# An antibody Fv at the strand edge of Hfq

A phenylalanine just past a turn in the bacterial RNA-binding protein Hfq was the meeting point for both chains of a designed antibody Fv. Every structure and binding outcome described here came from computational prediction, and none was measured.

Target sequence: MNKAPINLQDTFLNQVRKENMPVTIYLVNGFQLKGLVRGFDNFTVVIEFEGKQQMVYKHAISTVMPLRPINLVAASQASAEER

Starting design: VH: EVQLVESGGGLVQPGGSLRLSCAASGFTFSDSNMNWVRQAPGKGLEWVGEIRTKPLRGTTHYAESVKGRFTISRDDSKNSLYLQMNSLKTEDTAVYYCARSNGFINISPDDPDAEDPWGQGTTVTVSS VL: DIVMTQTPLSLSVTPGQPASISCKSSQSLKMPYLDAALNWVLQKPGQSPQRLIYEASKRDSGVPDRFSGSGSGTDFTLKISRVEAEDVGVYYCMQLLGPQTFGQGTKLEIK

Modelled complex:
Amino acid sequence: MNKAPINLQDTFLNQVRKENMPVTIYLVNGFQLKGLVRGFDNFTVVIEFEGKQQMVYKHAISTVMPLRPINLVAASQASAEER
Amino acid sequence: EVQLVESGGGLVQPGGSLRLSCAASGFTFSDSNMNWVRQAPGKGLEWVGEIRTKPLRGTTHYAESVKGRFTISRDDSKNSLYLQMNSLKTEDTAVYYCARSNGFINISPDDPDAEDPWGQGTTVTVSS
Amino acid sequence: DIVMTQTPLSLSVTPGQPASISCKSSQSLKMPYLDAALNWVLQKPGQSPQRLIYEASKRDSGVPDRFSGSGSGTDFTLKISRVEAEDVGVYYCMQLLGPQTFGQGTKLEIK
């Protein structure tokens, strides 16, 4: 048991990645970046658009908005059941 | 069709107040950062301020020349942008445009949000 | 604020001849995933401004291919390969990296 394993950011990002859900990433500089989440780590998110991949630093991100609501309950359950 | 239409301009004495409106249609207004830009007679374009989308917390930024006197607001349910101008000065005399900033990355050229429309402008005259 | 400096401020061109407008920013407009946060805007006589070029080099829909934008960092150029009568107006560069700022404008006339 580790009180750090519940990371809503990682749960959210992993669910949009698994669902292949289009997102709009609102950057702190006011720009909006569209694409699909392909991966992420503690510091970065990898976005793909039309076959091109871009790495975005998390500190430059204000908000990640999925095109449609995602199922965070299912994401939390899947994460807890991971063996 | 993407469209921005300003209104509310007129003649005002120095020290007076005026409220401008901008009606938007043909695009997703709530996803857009919006700007006011002005042009004094015979002069170039001057940015007045911006209001960001709700996902960017609706923050506002202003040119130093208007800070403290002008307030930008928006009503996403009415697709409307507003500029409240107080303590008007003669140097505020200009045509006022509303405009959408192009702040999208990775946008399809067919998407209506790929455009950066400008309105037709509304004239504010500040004189004694 | 990022200062945008245009040259020339006025340009008189014989129809069919090329025109070139320079825009210089006080700091780099480069972004990690964009060539530059730089637009070119045209205001024709009696009209509101309209965007021609975005991201320094990309033409808006309906903009003729005789218009081209280039440059990076702090130095940008708008070229018109063959000026036509409909091209008259004032051309502005503008940056979007910070609070928007515009160049002084370049008035293009036909002689």

Numbering runs sequentially along each chain, with antibody residues marked heavy or light. In the starting design, that phenylalanine, Hfq F31, lay against heavy I105, light M31 and light L34. The CDR-H3 backbone paired with the target strand at Q32 and K34, while CDR-H2 covered Hfq Y26 and the turn from V28 to G30.

## CDR-H3 along the target strand

The first mutant carried heavy F104I in CDR-H3 and was predicted to bind better than the starting design. Isoleucine rested against Hfq Q32 and K34 just as phenylalanine had, so the contacts alone did not explain the gain. A β-branched residue may have suited the extended backbone needed for strand pairing. The replacement was kept.

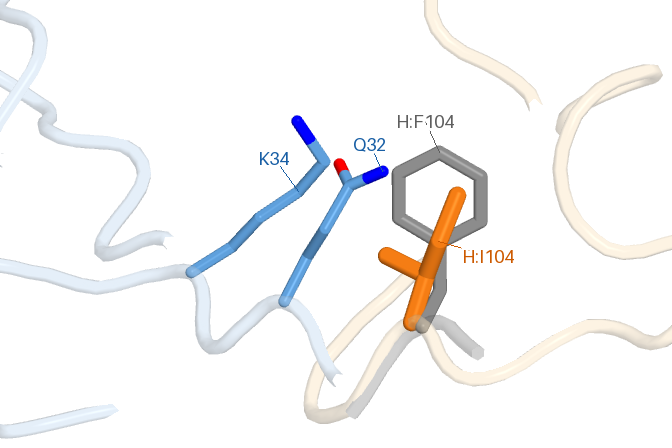
Heavy F104I beside Hfq Q32 and K34, with the old side chain in gray, the new one in orange and target residues in blue. The close-ups each come from a single predicted structure, whose polar contacts are dashed; the text follows the consensus of the predictions, so the two can differ.

At the next position, heavy I105D sharply decreased predicted affinity relative to the best design so far. Isoleucine had covered Hfq F31 and L33 while its backbone hydrogen-bonded to Q32 and K34 of the target. The mutant could not be placed reliably and was dropped. Burying a carboxylate against those hydrophobic side chains would probably be costly.

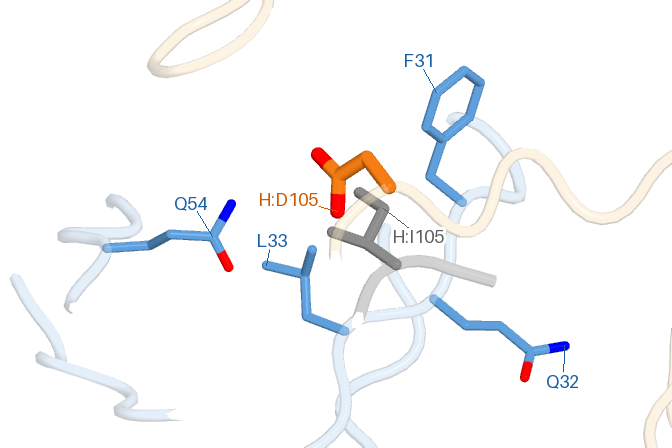
Heavy I105D with Hfq F31, Q32, L33 and Q54.

With heavy G103K, in the same loop, predicted affinity increased greatly. Glycine had offered only a backbone hydrogen bond to Hfq Q32. Lysine preserved it and also lay against Hfq F31, plausibly using its methylene groups to cover the ring. Elsewhere, heavy D31 gained packing and a hydrogen bond with Hfq Y26. This mutant became the best design so far.

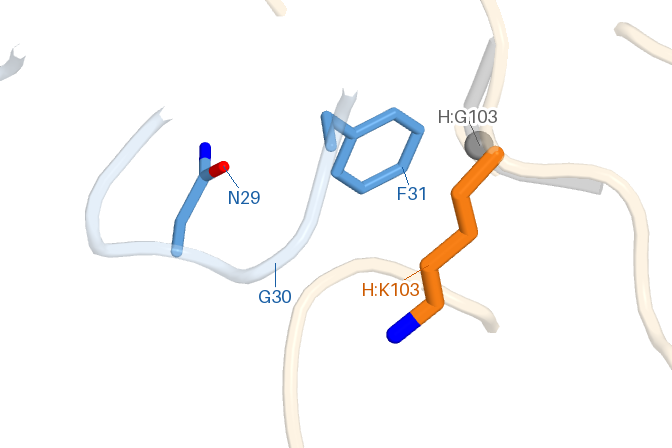
Heavy G103K with Hfq N29, G30 and F31.

## The turn and its flanking aromatic rings

Heavy R52F, in CDR-H2, left predicted affinity about the same. Arginine had hydrogen-bonded to the backbone of Hfq V28 and N29, whereas phenylalanine leaned on the turn at N29 and G30. Heavy K103 gained a bond to the Hfq N29 backbone and light Y33 reached Hfq F31, but heavy D31 lost its hold on Hfq Y26. These changes may have balanced out, and arginine stayed.

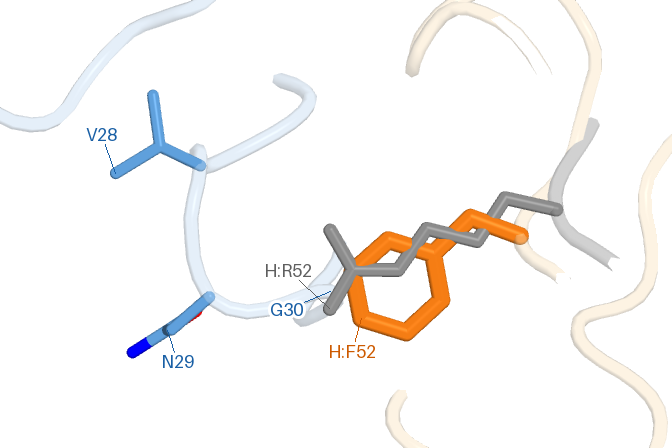
Heavy R52F with Hfq V28, N29 and G30.

A mutant combining heavy D31Y in CDR-H1 with heavy R52N was predicted to bind worse. Tyrosine met Hfq M65 but gave up the aspartate's contacts with Hfq Y26 and Q32. Asparagine made no lasting contact, and heavy N33 lost its bond to the Hfq G30 backbone. New packing of heavy T53 on Hfq Y26 and a salt bridge from heavy D111 to Hfq K34 apparently did not compensate. Neither replacement could be blamed alone, and neither was kept.

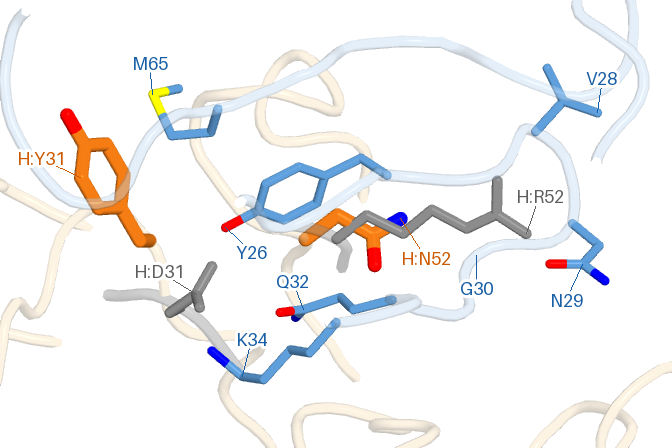
Heavy D31Y and R52N with Hfq residues including Y26, N29, Q32 and M65.

Predicted affinity decreased steeply when heavy R52D was paired with heavy T53N in CDR-H2. Aspartate lost the arginine's bonds to the turn, as might be expected of a short acceptor replacing a long donor. Heavy position 53 only grazed Hfq Y26 and Q32 with either side chain, and heavy D31 stopped packing against Hfq Y26. The pair was discarded with its separate effects unresolved.

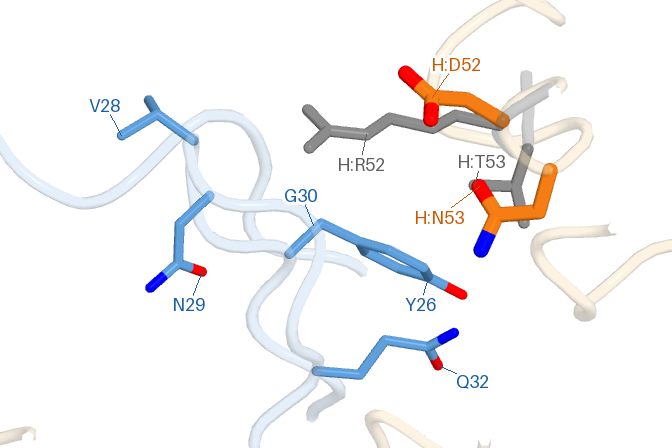
Heavy R52D and T53N with Hfq Y26, V28, N29, G30 and Q32.

In CDR-L3, light L96D lowered predicted affinity. Both leucine and aspartate merely brushed Hfq F31, though a charge beside that ring may have been unfavorable. Farther away, heavy D31 lost its contacts with Hfq Y26, while heavy K103 gained a bond to the Hfq N29 backbone. Leucine was retained.

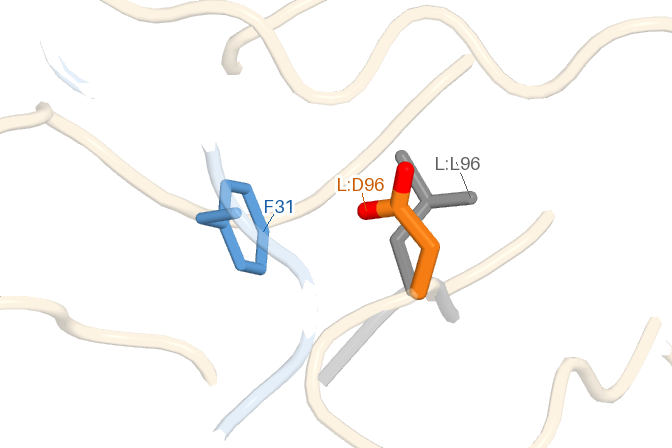
Light L96D beside Hfq F31.

The mutant with heavy L56V in CDR-H2 and light A37D in CDR-L1 was predicted to bind far worse. Leucine had rested on Hfq Y26 and G30, and alanine had sat at the fringe of Hfq F31. No dependable pose emerged to show what changed. Shorter reach at the first site or charge at the second could have contributed, and both replacements were dropped.

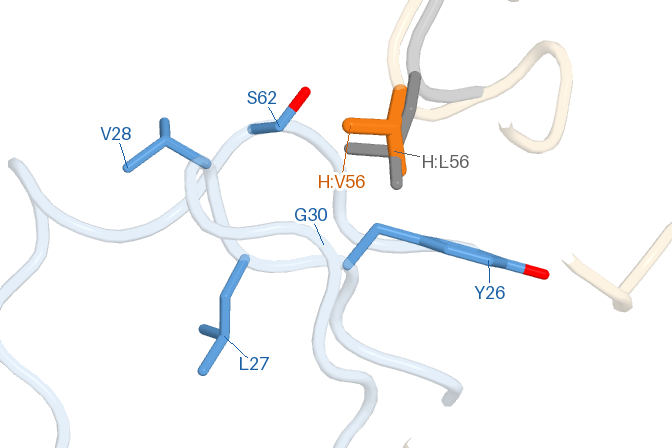
Heavy L56V with Hfq residues including Y26, V28 and G30.

## The neighboring strands around Hfq Q54

Heavy N106Q, in CDR-H3, caused a large decrease in predicted affinity. Asparagine had hydrogen-bonded to Hfq Q54 and the Hfq K34 backbone while lying against target residues K34 and F49. Glutamine kept only the F49 contact, although light Y33 gained packing on Hfq L33. The extra methylene probably carried the amide out of register with its partners, and asparagine stayed.

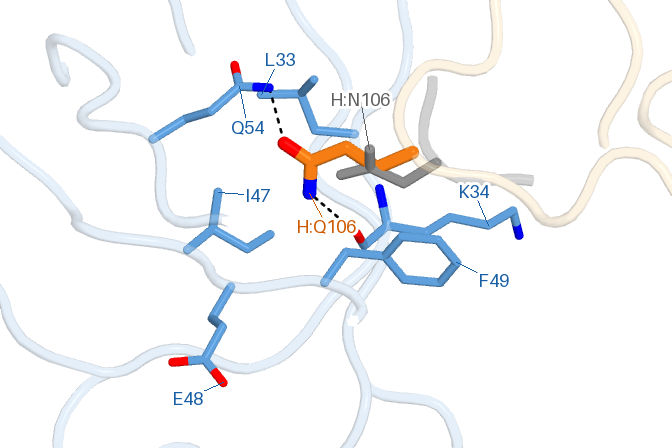
Heavy N106Q with Hfq residues including K34, F49 and Q54.

Together, light P32T in CDR-L1 and light G98P in CDR-L3 increased predicted affinity. Neither original residue had touched the target consistently. Threonine, which unlike proline can donate hydrogen bonds, bonded to the Hfq M55 backbone and nestled against Hfq M55 and Y57. The new proline met Hfq N29, while light Y33 and L96 gained packing on Hfq L33 and F31, respectively. The credit could not be divided, and both replacements entered the best design so far.

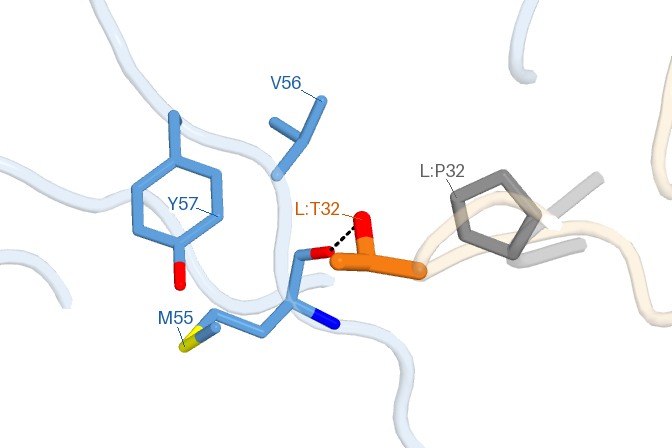
Light P32T with Hfq M55, V56 and Y57.

## Packing and backbone bonds across the sheet

With heavy P55V in CDR-H2, the Fv was predicted to bind worse. Proline had sat against Hfq Y26 and M65, with its backbone hydrogen-bonded to Hfq T63. Valine touched all of these residues but lost the bond, suggesting that the proline ring had held the loop in a suitable shape. Proline was kept.

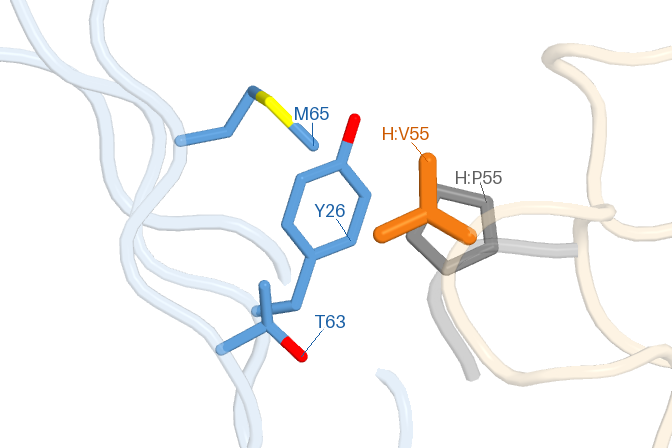
Heavy P55V with Hfq Y26, T63 and M65.

Light Y33H, in CDR-L1, decreased predicted affinity. In the best design so far, tyrosine spread across Hfq L27, F31, L33, Q54 and V56 and hydrogen-bonded to Hfq N29. Histidine retained only the packing on Hfq L27 and Q54 and a bond from its backbone to the latter. Light T32 also lost its contacts with Hfq M55, as did light P98 with Hfq N29. The smaller, more polar ring probably underfilled this largely hydrophobic patch, and it was not adopted.

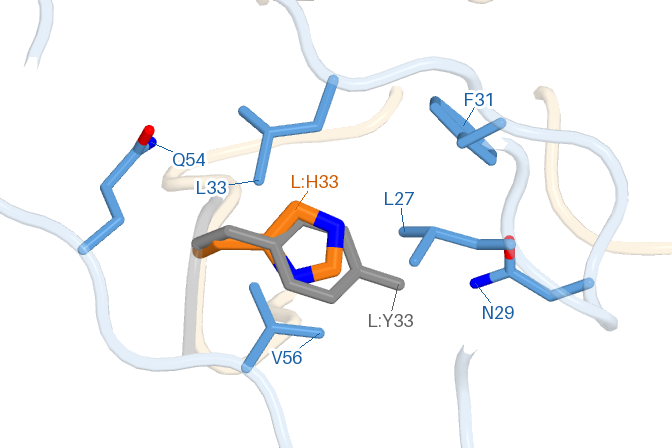
Light Y33H with Hfq L27, N29, F31, L33, Q54 and V56.

The heavy N106T mutant was predicted to bind far worse. Threonine still bonded to the Hfq K34 backbone and touched Hfq F49, but it lacked the asparagine's bond to Hfq Q54 and packing on Hfq K34. Heavy I105 lost its backbone pairing with that lysine, light T32 its bond to Hfq M55, and heavy D31 its packing on Hfq Y26. A new salt bridge between heavy D31 and Hfq K34 seemed a poor exchange, and the mutant was set aside.

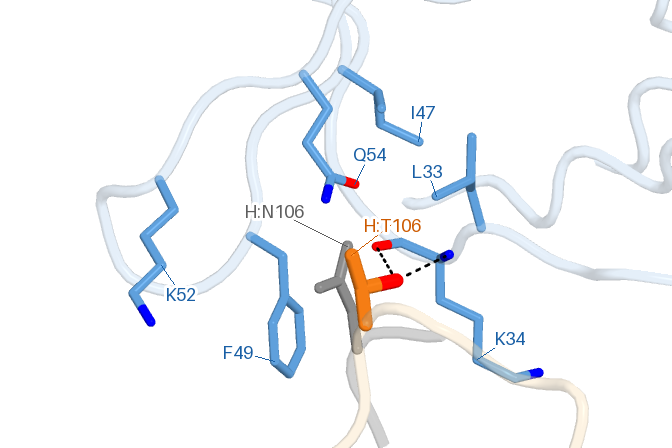
Heavy N106T with Hfq residues including K34, F49 and Q54.

Combining light Y33H with light L96F decreased predicted affinity sharply. Histidine now only skimmed Hfq L27 and Q54 through V56, while phenylalanine contacted Hfq F31 as leucine had. Light T32 let go of Hfq M55 and heavy D31 ceased packing on Hfq Y26, though heavy P55 gained packing on Hfq T63. The loss exceeded that of light Y33H alone, suggesting that the bulkier ring added a cost in this combination. Neither replacement was retained.

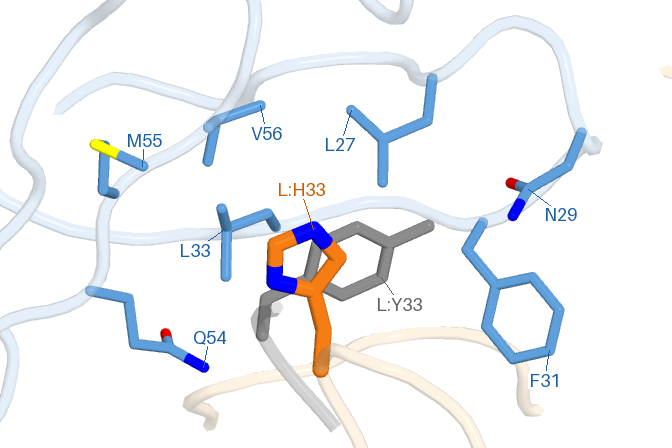
Light Y33H in the double mutant, with Hfq residues including L27, F31, Q54 and V56.

## Polar contacts and the rim around Hfq F31

Heavy R52S with light T32V gave a mutant predicted to bind much worse. Serine made no stable contact with the turn that arginine had held. Valine, similar in shape to threonine but without its hydroxyl, lost the bond to Hfq M55 and the packing on Hfq Y57, and only just reached the methionine. Light Y33 also slipped off Hfq V56. This mutant alone could not show which replacement mattered, and both were dropped.

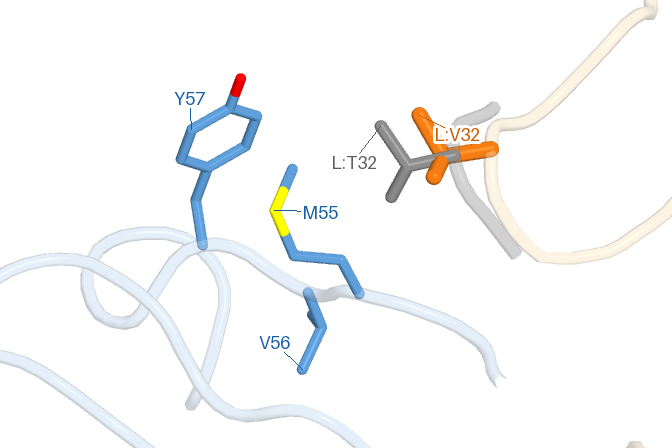
Light T32V with Hfq M55, V56 and Y57.

When heavy N106M accompanied light A37F, predicted affinity decreased greatly. The complex could not be modelled with confidence, leaving its contacts unknown. Methionine lacked the amide that had suited the Hfq K34 backbone and Hfq Q54, and phenylalanine may have crowded the space beside Hfq F31 where alanine had fitted. The best design so far was unchanged.

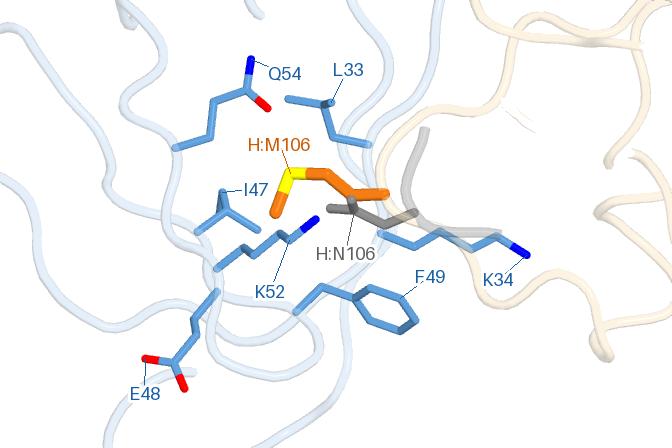
Heavy N106M with Hfq residues including K34, I47, F49 and Q54.

On its own, heavy R52S produced a large decrease in predicted affinity and was not kept. The bonds to the Hfq V28 and N29 backbone disappeared, along with heavy D31 packing on Hfq Y26 and the heavy P55 bond to Hfq T63. Serine could therefore account for the earlier result with light T32V, leaving the valine's effect uncertain. Since phenylalanine had been tolerated here, reaching the turn probably mattered more than positive charge.

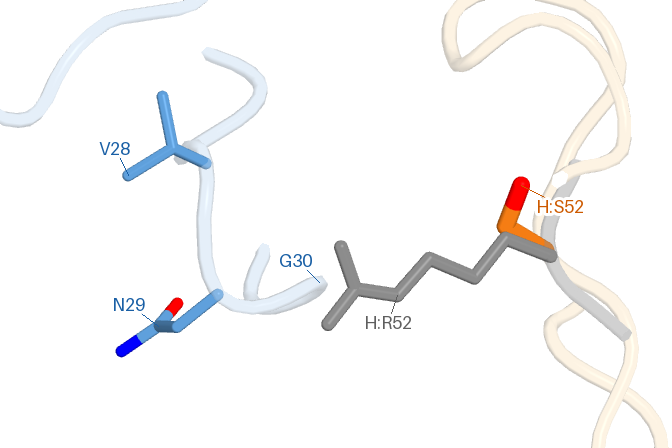
Heavy R52S with Hfq V28, N29 and G30.

A mutant bearing heavy T53P in CDR-H2 and light M31I in CDR-L1 was predicted to bind worse. Proline remained at the margin of Hfq Y26 and Q32, and isoleucine met Hfq F31 as methionine had. However, heavy N33 and R52 lost their bonds to Hfq G30 and V28, respectively, and heavy D31 lost packing on Hfq Y26. These indirect losses may have outweighed new contacts from heavy N106 to Hfq L33 and from light Y33 to the Hfq Y57 backbone. The pair was not carried forward.

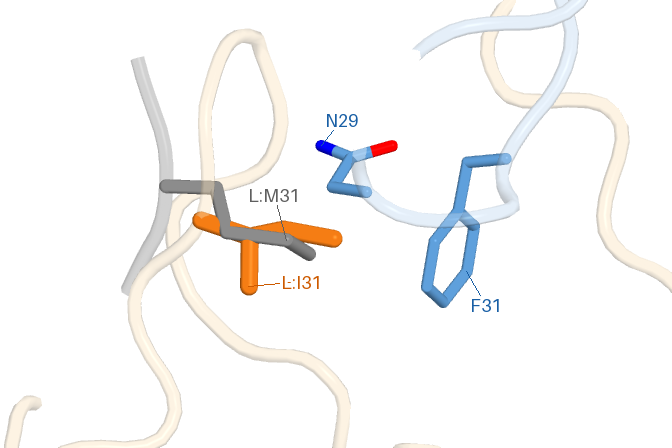
Light M31I with Hfq N29 and F31, the old binder overlaid on the new pose.

## The interface as a whole

The best design overall carried heavy G103K and F104I with light P32T and G98P. It was predicted to bind far better than the starting design, and its interface was modelled with confidence.

Final design: VH: EVQLVESGGGLVQPGGSLRLSCAASGFTFSDSNMNWVRQAPGKGLEWVGEIRTKPLRGTTHYAESVKGRFTISRDDSKNSLYLQMNSLKTEDTAVYYCARSNKIINISPDDPDAEDPWGQGTTVTVSS VL: DIVMTQTPLSLSVTPGQPASISCKSSQSLKMTYLDAALNWVLQKPGQSPQRLIYEASKRDSGVPDRFSGSGSGTDFTLKISRVEAEDVGVYYCMQLLPPQTFGQGTKLEIK

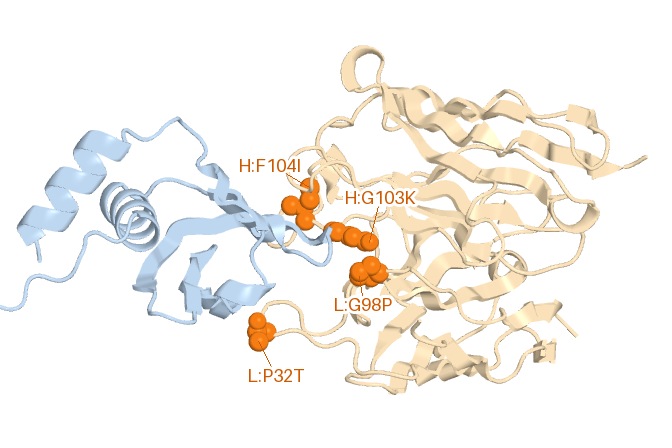
The final complex, with Hfq in pale blue, the Fv in pale orange and side chains that differ from the start as orange spheres.

The predictions favored a CDR-H3 paired with the Hfq backbone at Q32 and K34. Along it, they preferred lysine over glycine at heavy 103, isoleucine over phenylalanine at heavy 104, and a hydrophobic heavy I105 over Hfq F31 and L33. Heavy 106 called for the short amide of asparagine, which linked Hfq K34 and Q54. In CDR-H2, heavy 52 needed a side chain large enough to reach the turn, either arginine or phenylalanine, and proline suited heavy 55.

On the light chain, the predictions favored tyrosine at position 33 across the hydrophobic patch, supported by the combination of light T32 and P98. They argued against aspartate near Hfq F31, short side chains at heavy 52, histidine at light 33, and even conservative replacements of heavy N106.